# Fitting a minibinder to a Moraxella DUF4298 protein

The site on this DUF4298 domain-containing protein from Moraxella posed a problem of mixed chemistry. Aromatic and aliphatic side chains lay along its helices, interspersed with charged groups. A binder had to cover the nonpolar surface without stranding those charges away from water or a partner.

Target sequence: MTPKDAQAHLDQLQSLYRQWLDQKSQLDTLERHLTAALETITALERAYMSDDYHELLALDAKGLLDTTTDGEYSVLSEDTLYNEIIAKEVMLWQLLRLCVQALDRTRSADNTDNLV

Starting binder, 75 residues: GPTPAQQDAIERAAEGGNPTLRELRREQLRISIDSIAELLPTLKRMGKTSPQAAALYRTLLPAYREYRAEYRALN

This is the structural model for those sequences.
């Protein structure tokens, strides 16, 4: 490899490393953001399963509540909270699967054994 | 004895008429069961060399069994 080709390779590697450092900095905050988001959706799930939520639905059916919002669905809409609780379940299992796959070194060992 | 449709109606009446919560729990269980089933073989294999993976396997296997039992009871 010529010095010019080597320099180009180094520049690409250095750029990739810088990209990783930026991405890692964002990932270092992910746990805090995820923790806060999980606290929020857990509170909504608890409320959704409560007797108070059932009472809110009954009052809304009587036209006694103002459900006007600012660009989002009403939490009293038929599937709004249900869908978000399910989306949270799906998202958490997908994240766990991603982490398990990224940490799985046995797949690489198995693939090496299968190189015929 | 009652038909499957009559049994579902009886269960909803006994539960205080909130079939949405039963449906939510059933769907949460289904997602968890399918997800754990997908992960268990990989975690068992990783656990041969990773204590952390082995510990996660030991956590998820009993949960999987419990969720399957609860899911069958809801269906």
């Amino acid at each position: 490899m010529t010095p010019k080709d080597a320099q180009a390779h180094l520049d690409q590697l250095q750029s990739l490393y810088r990209q990783w450092l930026d991405q890692k900095s964002q990932l270092d905050t992910l746990e805090r953001h995820l923790t806060a988001a999980l606290e929020t959706i857990t509170a909504l799930e608890r409320a959704y399963m409560s007797d108070d939520y059932h009472e809110l639905l009954a009052l809304d059916a009587k036209g006694l509540l103002d459900t006007t919002t600012d660009g989002e669905y009403s939490v009293l809409s038929e599937d709004t909270l249900y869908n978000e609780i399910i989306a949270k379940e799906v998202m958490l299992w997908q994240l766990l699967r991603l982490c398990v796959q990224a940490l799985d070194r046995t797949r690489s060992a198995d693939n090496t054994d299968n190189l015929v | 004895g009652p038909t499957p449709a009559q049994q579902d109606a009886i269960e909803r009446a006994a539960e205080g008429g909130n079939p949405t919560l039963r449906e939510l729990r059933r769907e949460q269980l289904r997602i968890s069961i399918d997800s754990i089933a997908e992960l268990l073989p990989t975690l068992k294999r990783m656990g041969k060399t990773s204590p952390q993976a082995a510990a996660l396997y030991r956590t998820l296997l009993p949960a999987y069994r419990e969720y399957r039992a609860e899911y069958r009871a809801l269906n």

The starting binder laid its second helix along the site, from target Tyr48 past Trp93 to Asp104. A script chose changes to the binder, and each mutant was compared with the baseline, the best design up to that point. All structures, and all judgments of whether binding rose, fell or held, were computed rather than measured.

## 1. Positions 38 and 60

The changes p.Glu38Gln and p.Leu60Asn were expected to weaken binding greatly. Binder Glu38 had formed a salt bridge with target Arg97, while Leu60 had grazed target Trp93. The mutant could not be placed reliably, so its contacts were unknown, but neutralizing the carboxylate was a plausible cause.

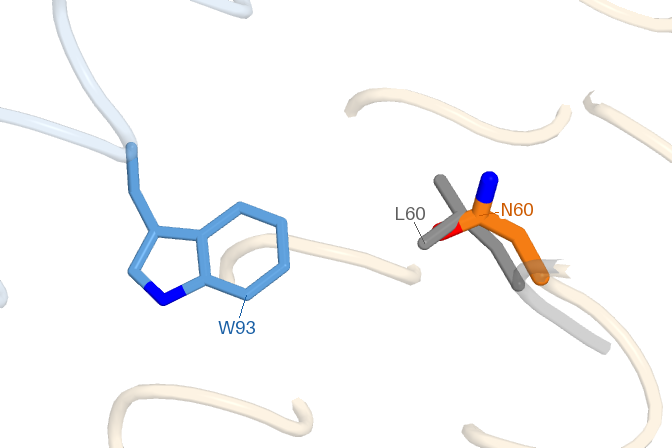
The change p.Leu60Asn near target Trp93, overlaid on the earlier pose, with the old side chain gray, the new one orange and target residues blue. Here and below, any dashes link polar atoms that lie close in one sampled model; some don't hold up in repeat predictions, and the text doesn't count them.

## 2. Positions 39 and 45

Compared with the baseline, p.Leu39Glu with p.Arg45Asn produced looser predicted binding. Binder Leu39 had nestled among target Trp93, Leu96, Arg97 and Val100, and Arg45 had paired with target Asp104 and Asp110. No dependable pose emerged. Putting a charge into largely nonpolar surroundings could have been costly, as could losing the arginine.

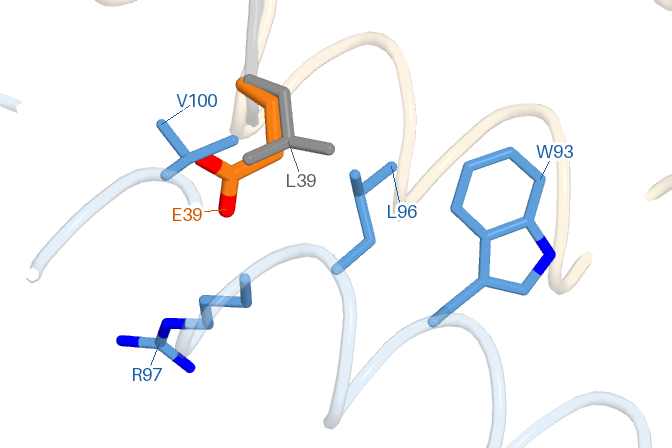
The change p.Leu39Glu with target Trp93, Leu96, Arg97 and Val100.

## 3. Positions 21 and 32

Due to p.Leu21Ile and p.Ser32Leu, the modelled interaction was severely undermined. Binder Leu21 had rested against target Tyr48 and Met49, and Ser32 had hydrogen-bonded to target Trp93. Leucine's bulkier side chain could not make that bond, although the mutant's uncertain placement left the explanation tentative.

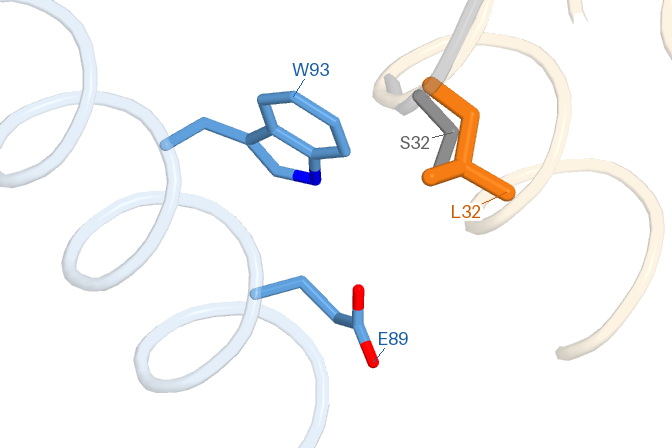
The change p.Ser32Leu beside target Glu89 and Trp93.

## 4. Positions 15, 18 and 35

Together, p.Glu15Asn, p.Asn18Ala and p.Ser35Tyr were expected to improve binding, and this mutant became the baseline. In the binder's previously unengaged loop positions, Asn15 hydrogen-bonded to target His54 and Ala18 brushed target Leu57 and Glu78. Binder Tyr35 kept serine's contact with target Trp93 and extended to Gln94.

The binder also repositioned, bringing its Pro19 against target Tyr48, Asp79 and Tyr82. The broader footprint probably helped, but no single change could be credited.

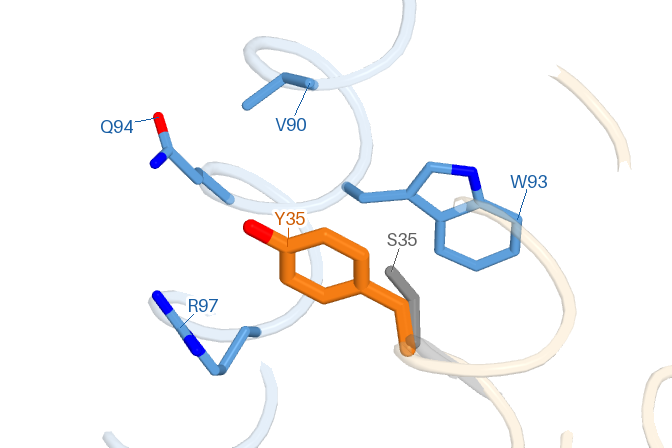
The change p.Ser35Tyr with target Val90, Trp93, Gln94 and Arg97.

## 5. Positions 19 and 23

Relative to the baseline, p.Pro19Lys with p.Glu23Val produced tighter predicted binding, and both were carried forward. Binder Lys19 preserved proline's contacts, including a backbone hydrogen bond to target Tyr48, and added a salt bridge to target Asp79. Val23, like the glutamate, only skimmed target Tyr82. Binder Arg12 also gained a salt bridge to target Glu78, suggesting that a more positive binder suited this acidic loop.

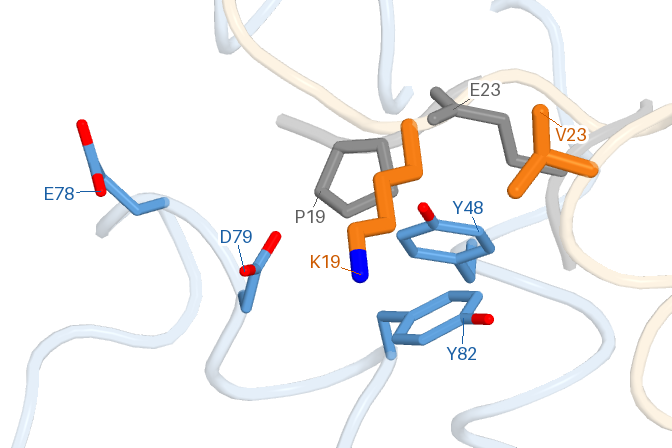
The changes p.Pro19Lys and p.Glu23Val with target Tyr48, Glu78, Asp79 and Tyr82.

## 6. Positions 24 and 28

With p.Leu24Phe and p.Gln28Tyr, the predicted interaction was badly undermined. Binder Phe24 still met target Tyr82, Ile85 and Ile86, but exchanged Tyr48 for Met49. Tyr28 lost glutamine's hydrogen bond to target Glu45, and binder Lys19 and Leu21 let go of target Tyr48. The rings may have been too bulky for the existing fit.

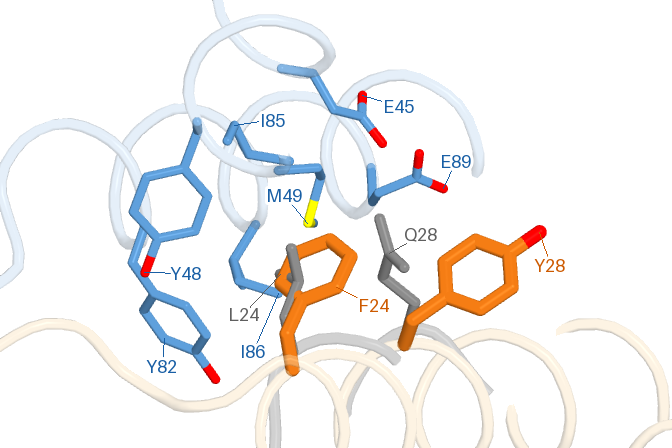
The changes p.Leu24Phe and p.Gln28Tyr among target Glu45, Tyr48, Met49, Tyr82, Ile85, Ile86 and Glu89.

## 7. Positions 28 and 36

The pair p.Gln28His and p.Ile36Leu was expected to weaken binding sharply. Binder His28 lay against target Glu89 but missed the hydrogen bond to Glu45, perhaps because its ring could not mimic the flexible amide. Leu36 stayed on target Trp93, although binder Ser32 lost its hydrogen bond there.

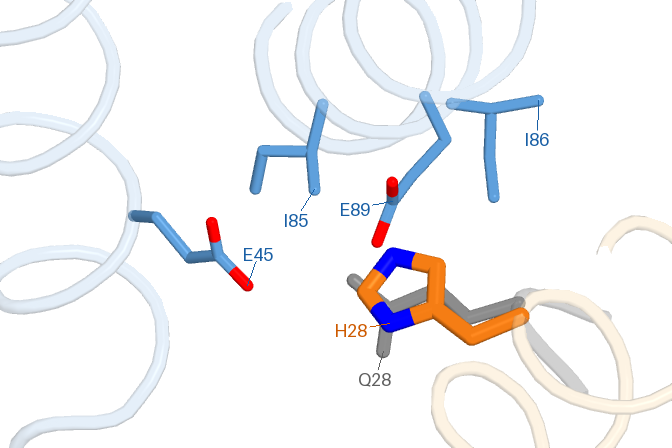
The change p.Gln28His with target Glu45, Ile85, Ile86 and Glu89.

## 8. Positions 21 and 45

Against the baseline, p.Leu21Arg with p.Arg45Glu produced much looser predicted binding. Binder Arg21 gave up target Tyr48 but bonded to Asp51 and the Met49 backbone. Glu45 in the binder forfeited arginine's salt bridges to target Asp104 and Asp110 and its hydrogen bond to Thr106. The binder moved, and its Arg12 and Asn15 lost their partners. Placing an acid near acids probably contributed.

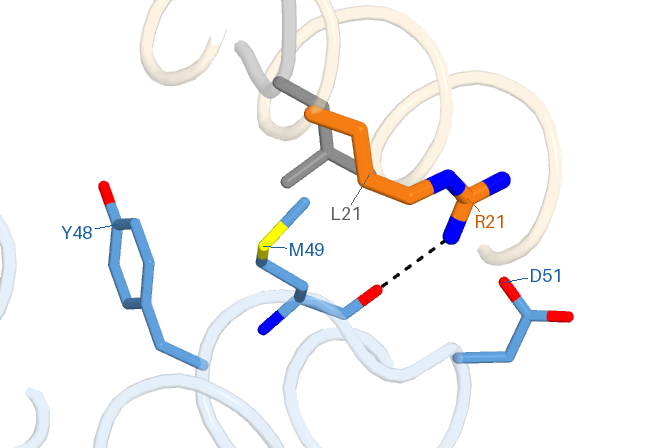
The change p.Leu21Arg with target Tyr48, Met49 and Asp51.

## 9. Positions 12 and 19

Owing to p.Arg12Glu and p.Lys19Leu, the modelled interaction was strongly undermined. Binder Arg12 had paired with target Glu78 and Asp79, and Lys19 with Asp79. Neither replacement held on to the target, and binder Asn15 released target His54. Lost charge complementarity was a likely reason.

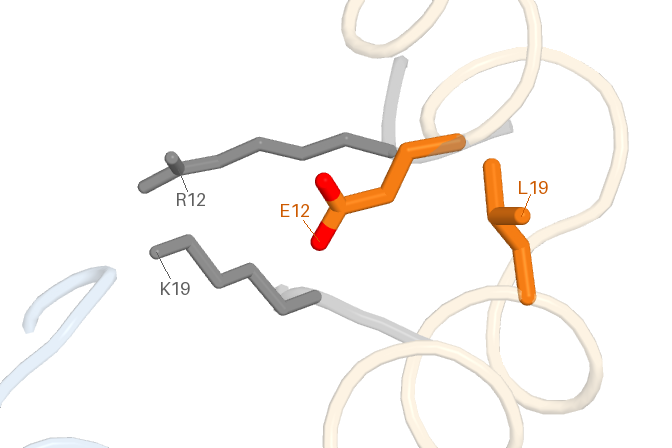
The changes p.Lys19Leu and p.Arg12Glu, with the old binder overlaid on the new pose and no target residue near enough to draw.

## 10. Positions 43 and 46

The changes p.Leu43Val and p.Met46Gln were expected to weaken binding. Binder Val43 still touched target Val100. Gln46 gained a hydrogen bond to that residue's backbone but lost methionine's contact with target Leu103, while binder Leu39 slipped off target Trp93. The new bond and some added packing elsewhere apparently did not repay these nonpolar losses.

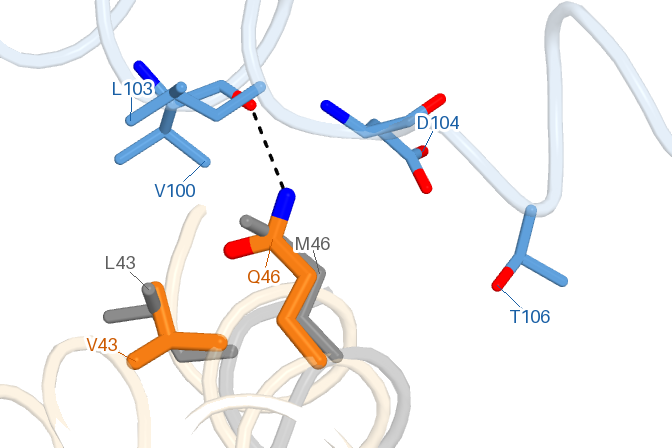
The changes p.Met46Gln and p.Leu43Val with target Val100, Leu103, Asp104 and Thr106.

## 11. Positions 28 and 38

Compared with the baseline, p.Gln28Arg with p.Glu38Ile produced far looser predicted binding. Binder Arg28 formed salt bridges with target Glu45 and Glu89 but came close to the like-charged Lys88. Ile38 could not replace the ion pair with target Arg97, and binder Ser32 lost its bond to target Trp93. These costs seemingly outweighed the new pairings.

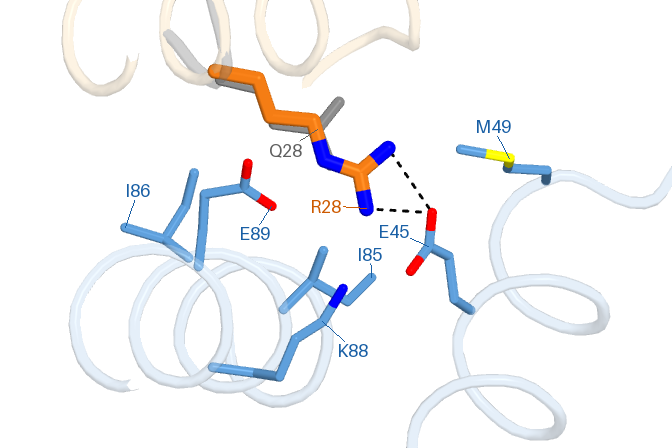
The change p.Gln28Arg among target Glu45, Lys88 and Glu89.

## 12. Positions 19 and 36

Due to p.Lys19Arg and p.Ile36Leu, the predicted interaction was undermined. Binder Leu36 retained target Trp93, but Arg19 kept none of lysine's contacts, and binder Arg12 and Asn15 also disengaged. Positive charge alone was apparently insufficient at position 19, though the accompanying change could not be excluded as the cause.

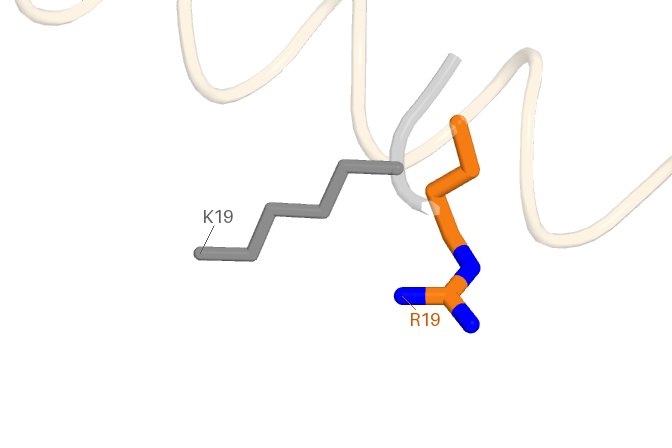
The change p.Lys19Arg, with the old binder overlaid on the new pose and no target residue within drawing range.

## 13. Positions 21 and 62

The pair p.Leu21Pro and p.Pro62Ala was expected to improve binding, and it entered the baseline. Binder Pro21 kept target Met49 but not Tyr48, Leu24 gained target Met49, and Lys19 lost target Asp79. Position 62 stayed out of the interface.

These contacts did not explain the gain. Proline often suits the start of a helix, as at position 21, while alanine suits a helix interior, so the binder's own fold may have benefited.

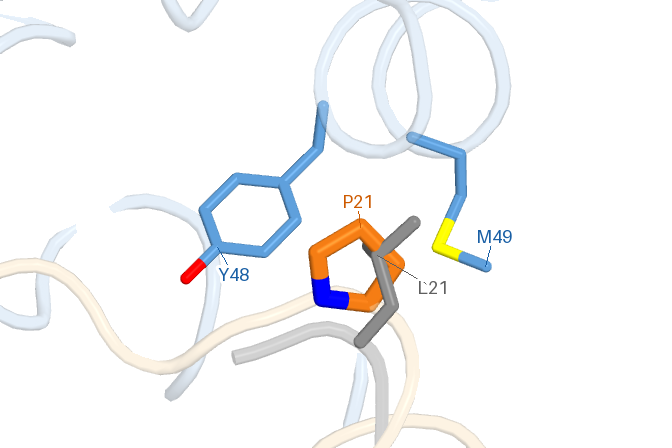
The change p.Leu21Pro beside target Tyr48 and Met49.

## 14. Positions 24, 27 and 28

Relative to the baseline, p.Leu24Tyr, p.Glu27Arg and p.Gln28Phe produced much looser predicted binding. Binder Tyr24 hydrogen-bonded to target Glu45 but left Tyr48, while Phe28 could not make glutamine's bond to Glu45. Arg27 stayed against target Ile86. Farther along, binder Ser32 and Arg45 lost hydrogen bonds, suggesting that the rings disturbed the seating of the helix.

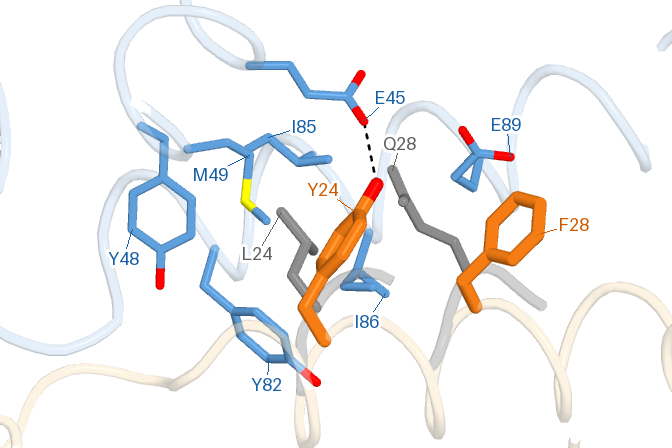
The changes p.Leu24Tyr and p.Gln28Phe among target Glu45, Tyr48, Met49, Tyr82, Ile85, Ile86 and Glu89.

## 15. Positions 18 and 38

With p.Ala18Pro and p.Glu38Pro, the modelled interaction was heavily undermined. Binder residue 18 moved from target Leu57 to Glu78, and Asn15 lost target His54. Pro38 abandoned the salt bridge to target Arg97 and, lacking a backbone amide hydrogen, may also have strained the binding helix.

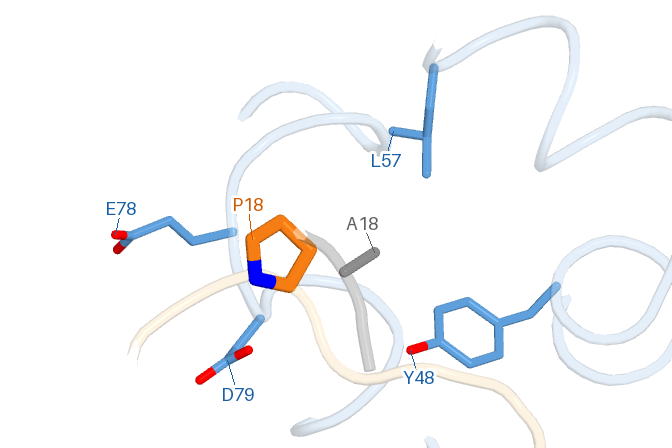
The change p.Ala18Pro with target Tyr48, Leu57, Glu78 and Asp79.

## 16. Positions 71 and 75

The changes p.Tyr71Arg and p.Asn75Gln were expected to improve binding, and both were retained. Neither position made lasting contact with the target before or after. Binder Leu60 settled against target Trp93 while Leu24 left target Met49, an exchange that offered no clear explanation.

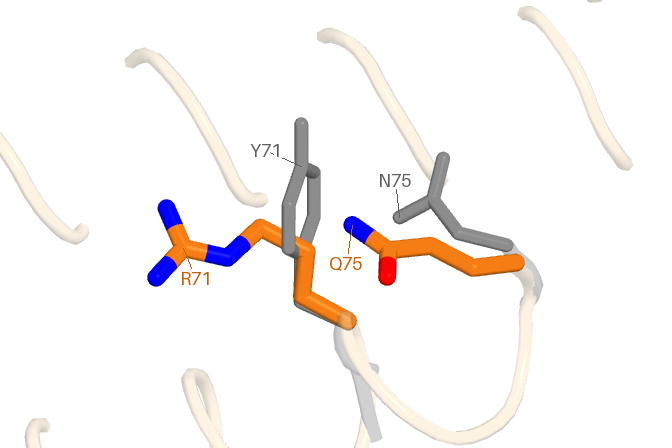
The changes p.Tyr71Arg and p.Asn75Gln, with no target residue close enough to show.

## 17. Positions 12, 21 and 24

Against the baseline, p.Arg12Tyr, p.Pro21Val and p.Leu24Arg produced far looser predicted binding. Binder Tyr12 lost the pairing with target Glu78 and Asp79, and Val21 lost target Met49. Arg24 hydrogen-bonded to target Tyr48 and Tyr82 but left Ile85 and Ile86, probably poor neighbors for a charge. The binder's loop also shed contacts.

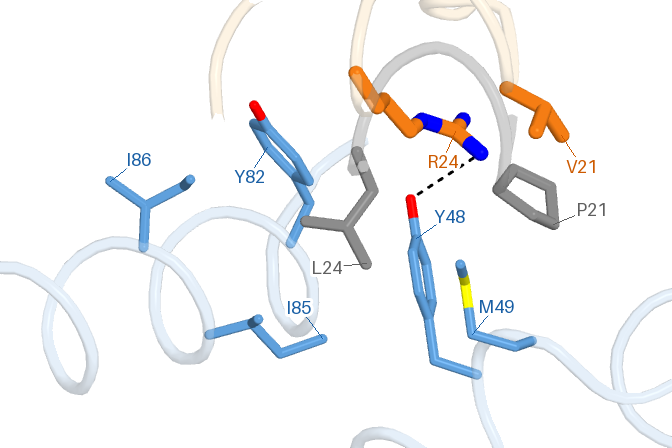
The changes p.Leu24Arg and p.Pro21Val with target Tyr48, Met49, Tyr82, Ile85 and Ile86.

## 18. Positions 12 and 23

Owing to p.Arg12Glu and p.Val23Glu, the predicted interaction was undermined. Binder Glu12 lost the salt bridges to target Glu78 and Asp79, and Ala18 left target Leu57. Position 23 still only grazed target Tyr82. Added negative charge near the acidic loop again seemed unfavorable.

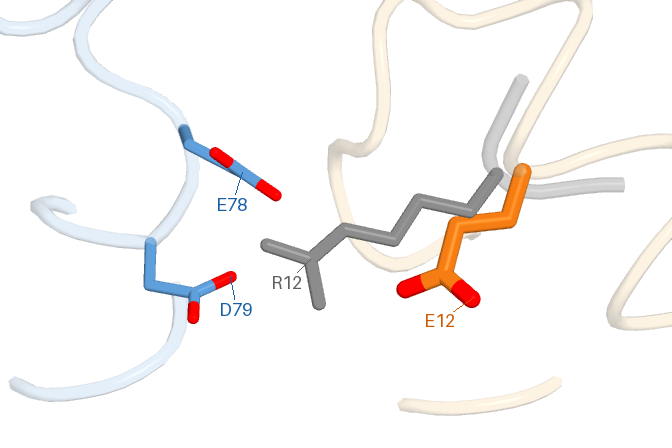
The change p.Arg12Glu with target Glu78 and Asp79.

## 19. Positions 24 and 28

The pair p.Leu24Ile and p.Gln28His was expected to weaken binding. Binder Ile24 gained target Met49 but lost Ile85 and Ile86, suggesting that even leucine's isomer fitted differently. His28 lacked the hydrogen bonds that glutamine had made to target Glu45 and Glu89. New contacts from the binder's loop apparently did not compensate.

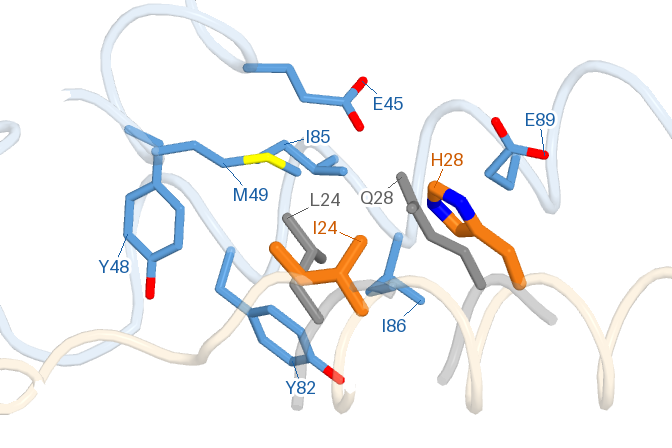
The changes p.Leu24Ile and p.Gln28His among target Glu45, Tyr48, Met49, Tyr82, Ile85, Ile86 and Glu89.

## What the predictions favored

Mutant 16, which accumulated the changes of mutants 4, 5 and 13, was the best design. Its interface was modelled with confidence, and its predicted binding was far better than that of the starting binder.

Final sequence: GPTPAQQDAIERAANGGAKTPRVLRREQLRISIDYIAELLPTLKRMGKTSPQAAALYRTLLAAYREYRAERRALQ

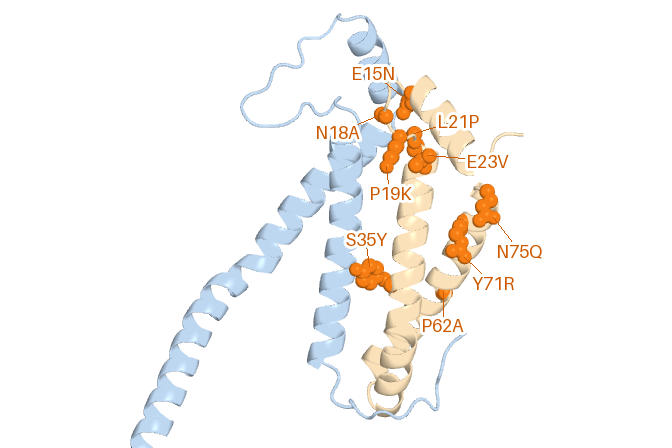
The final complex, with the target pale blue, the binder pale orange and side chains that differ from the start as orange spheres.

Because changes came in groups, individual preferences remained inferences. The predictions favored a helix with a largely nonpolar face: binder Leu24 among target Tyr48, Tyr82, Ile85 and Ile86; Ile31 against target Ile86 and Val90; Tyr35, Ile36 and Leu39 around target Trp93; and Leu43 and Met46 against target Val100 and Leu103.

Polar groups were favored where they had specific partners. Binder Gln28 offered a neutral amide to target Glu45 and Glu89, and the small Ser32 bonded to target Trp93. Binder Glu38 complemented target Arg97, Arg45 complemented target Asp104, and Arg12 complemented target Glu78 and Asp79. Binder Asn15, Ala18, Lys19 and Pro21 extended the interface across target His54, Leu57, Tyr48 and Met49.

The predictions argued against rings or arginine at binder positions 24 and 28, a charge at 39, proline within the binding helix, and removing or reversing the charges at 12, 38 and 45. A new hydrogen bond or salt bridge was not enough when established contacts were lost alongside it.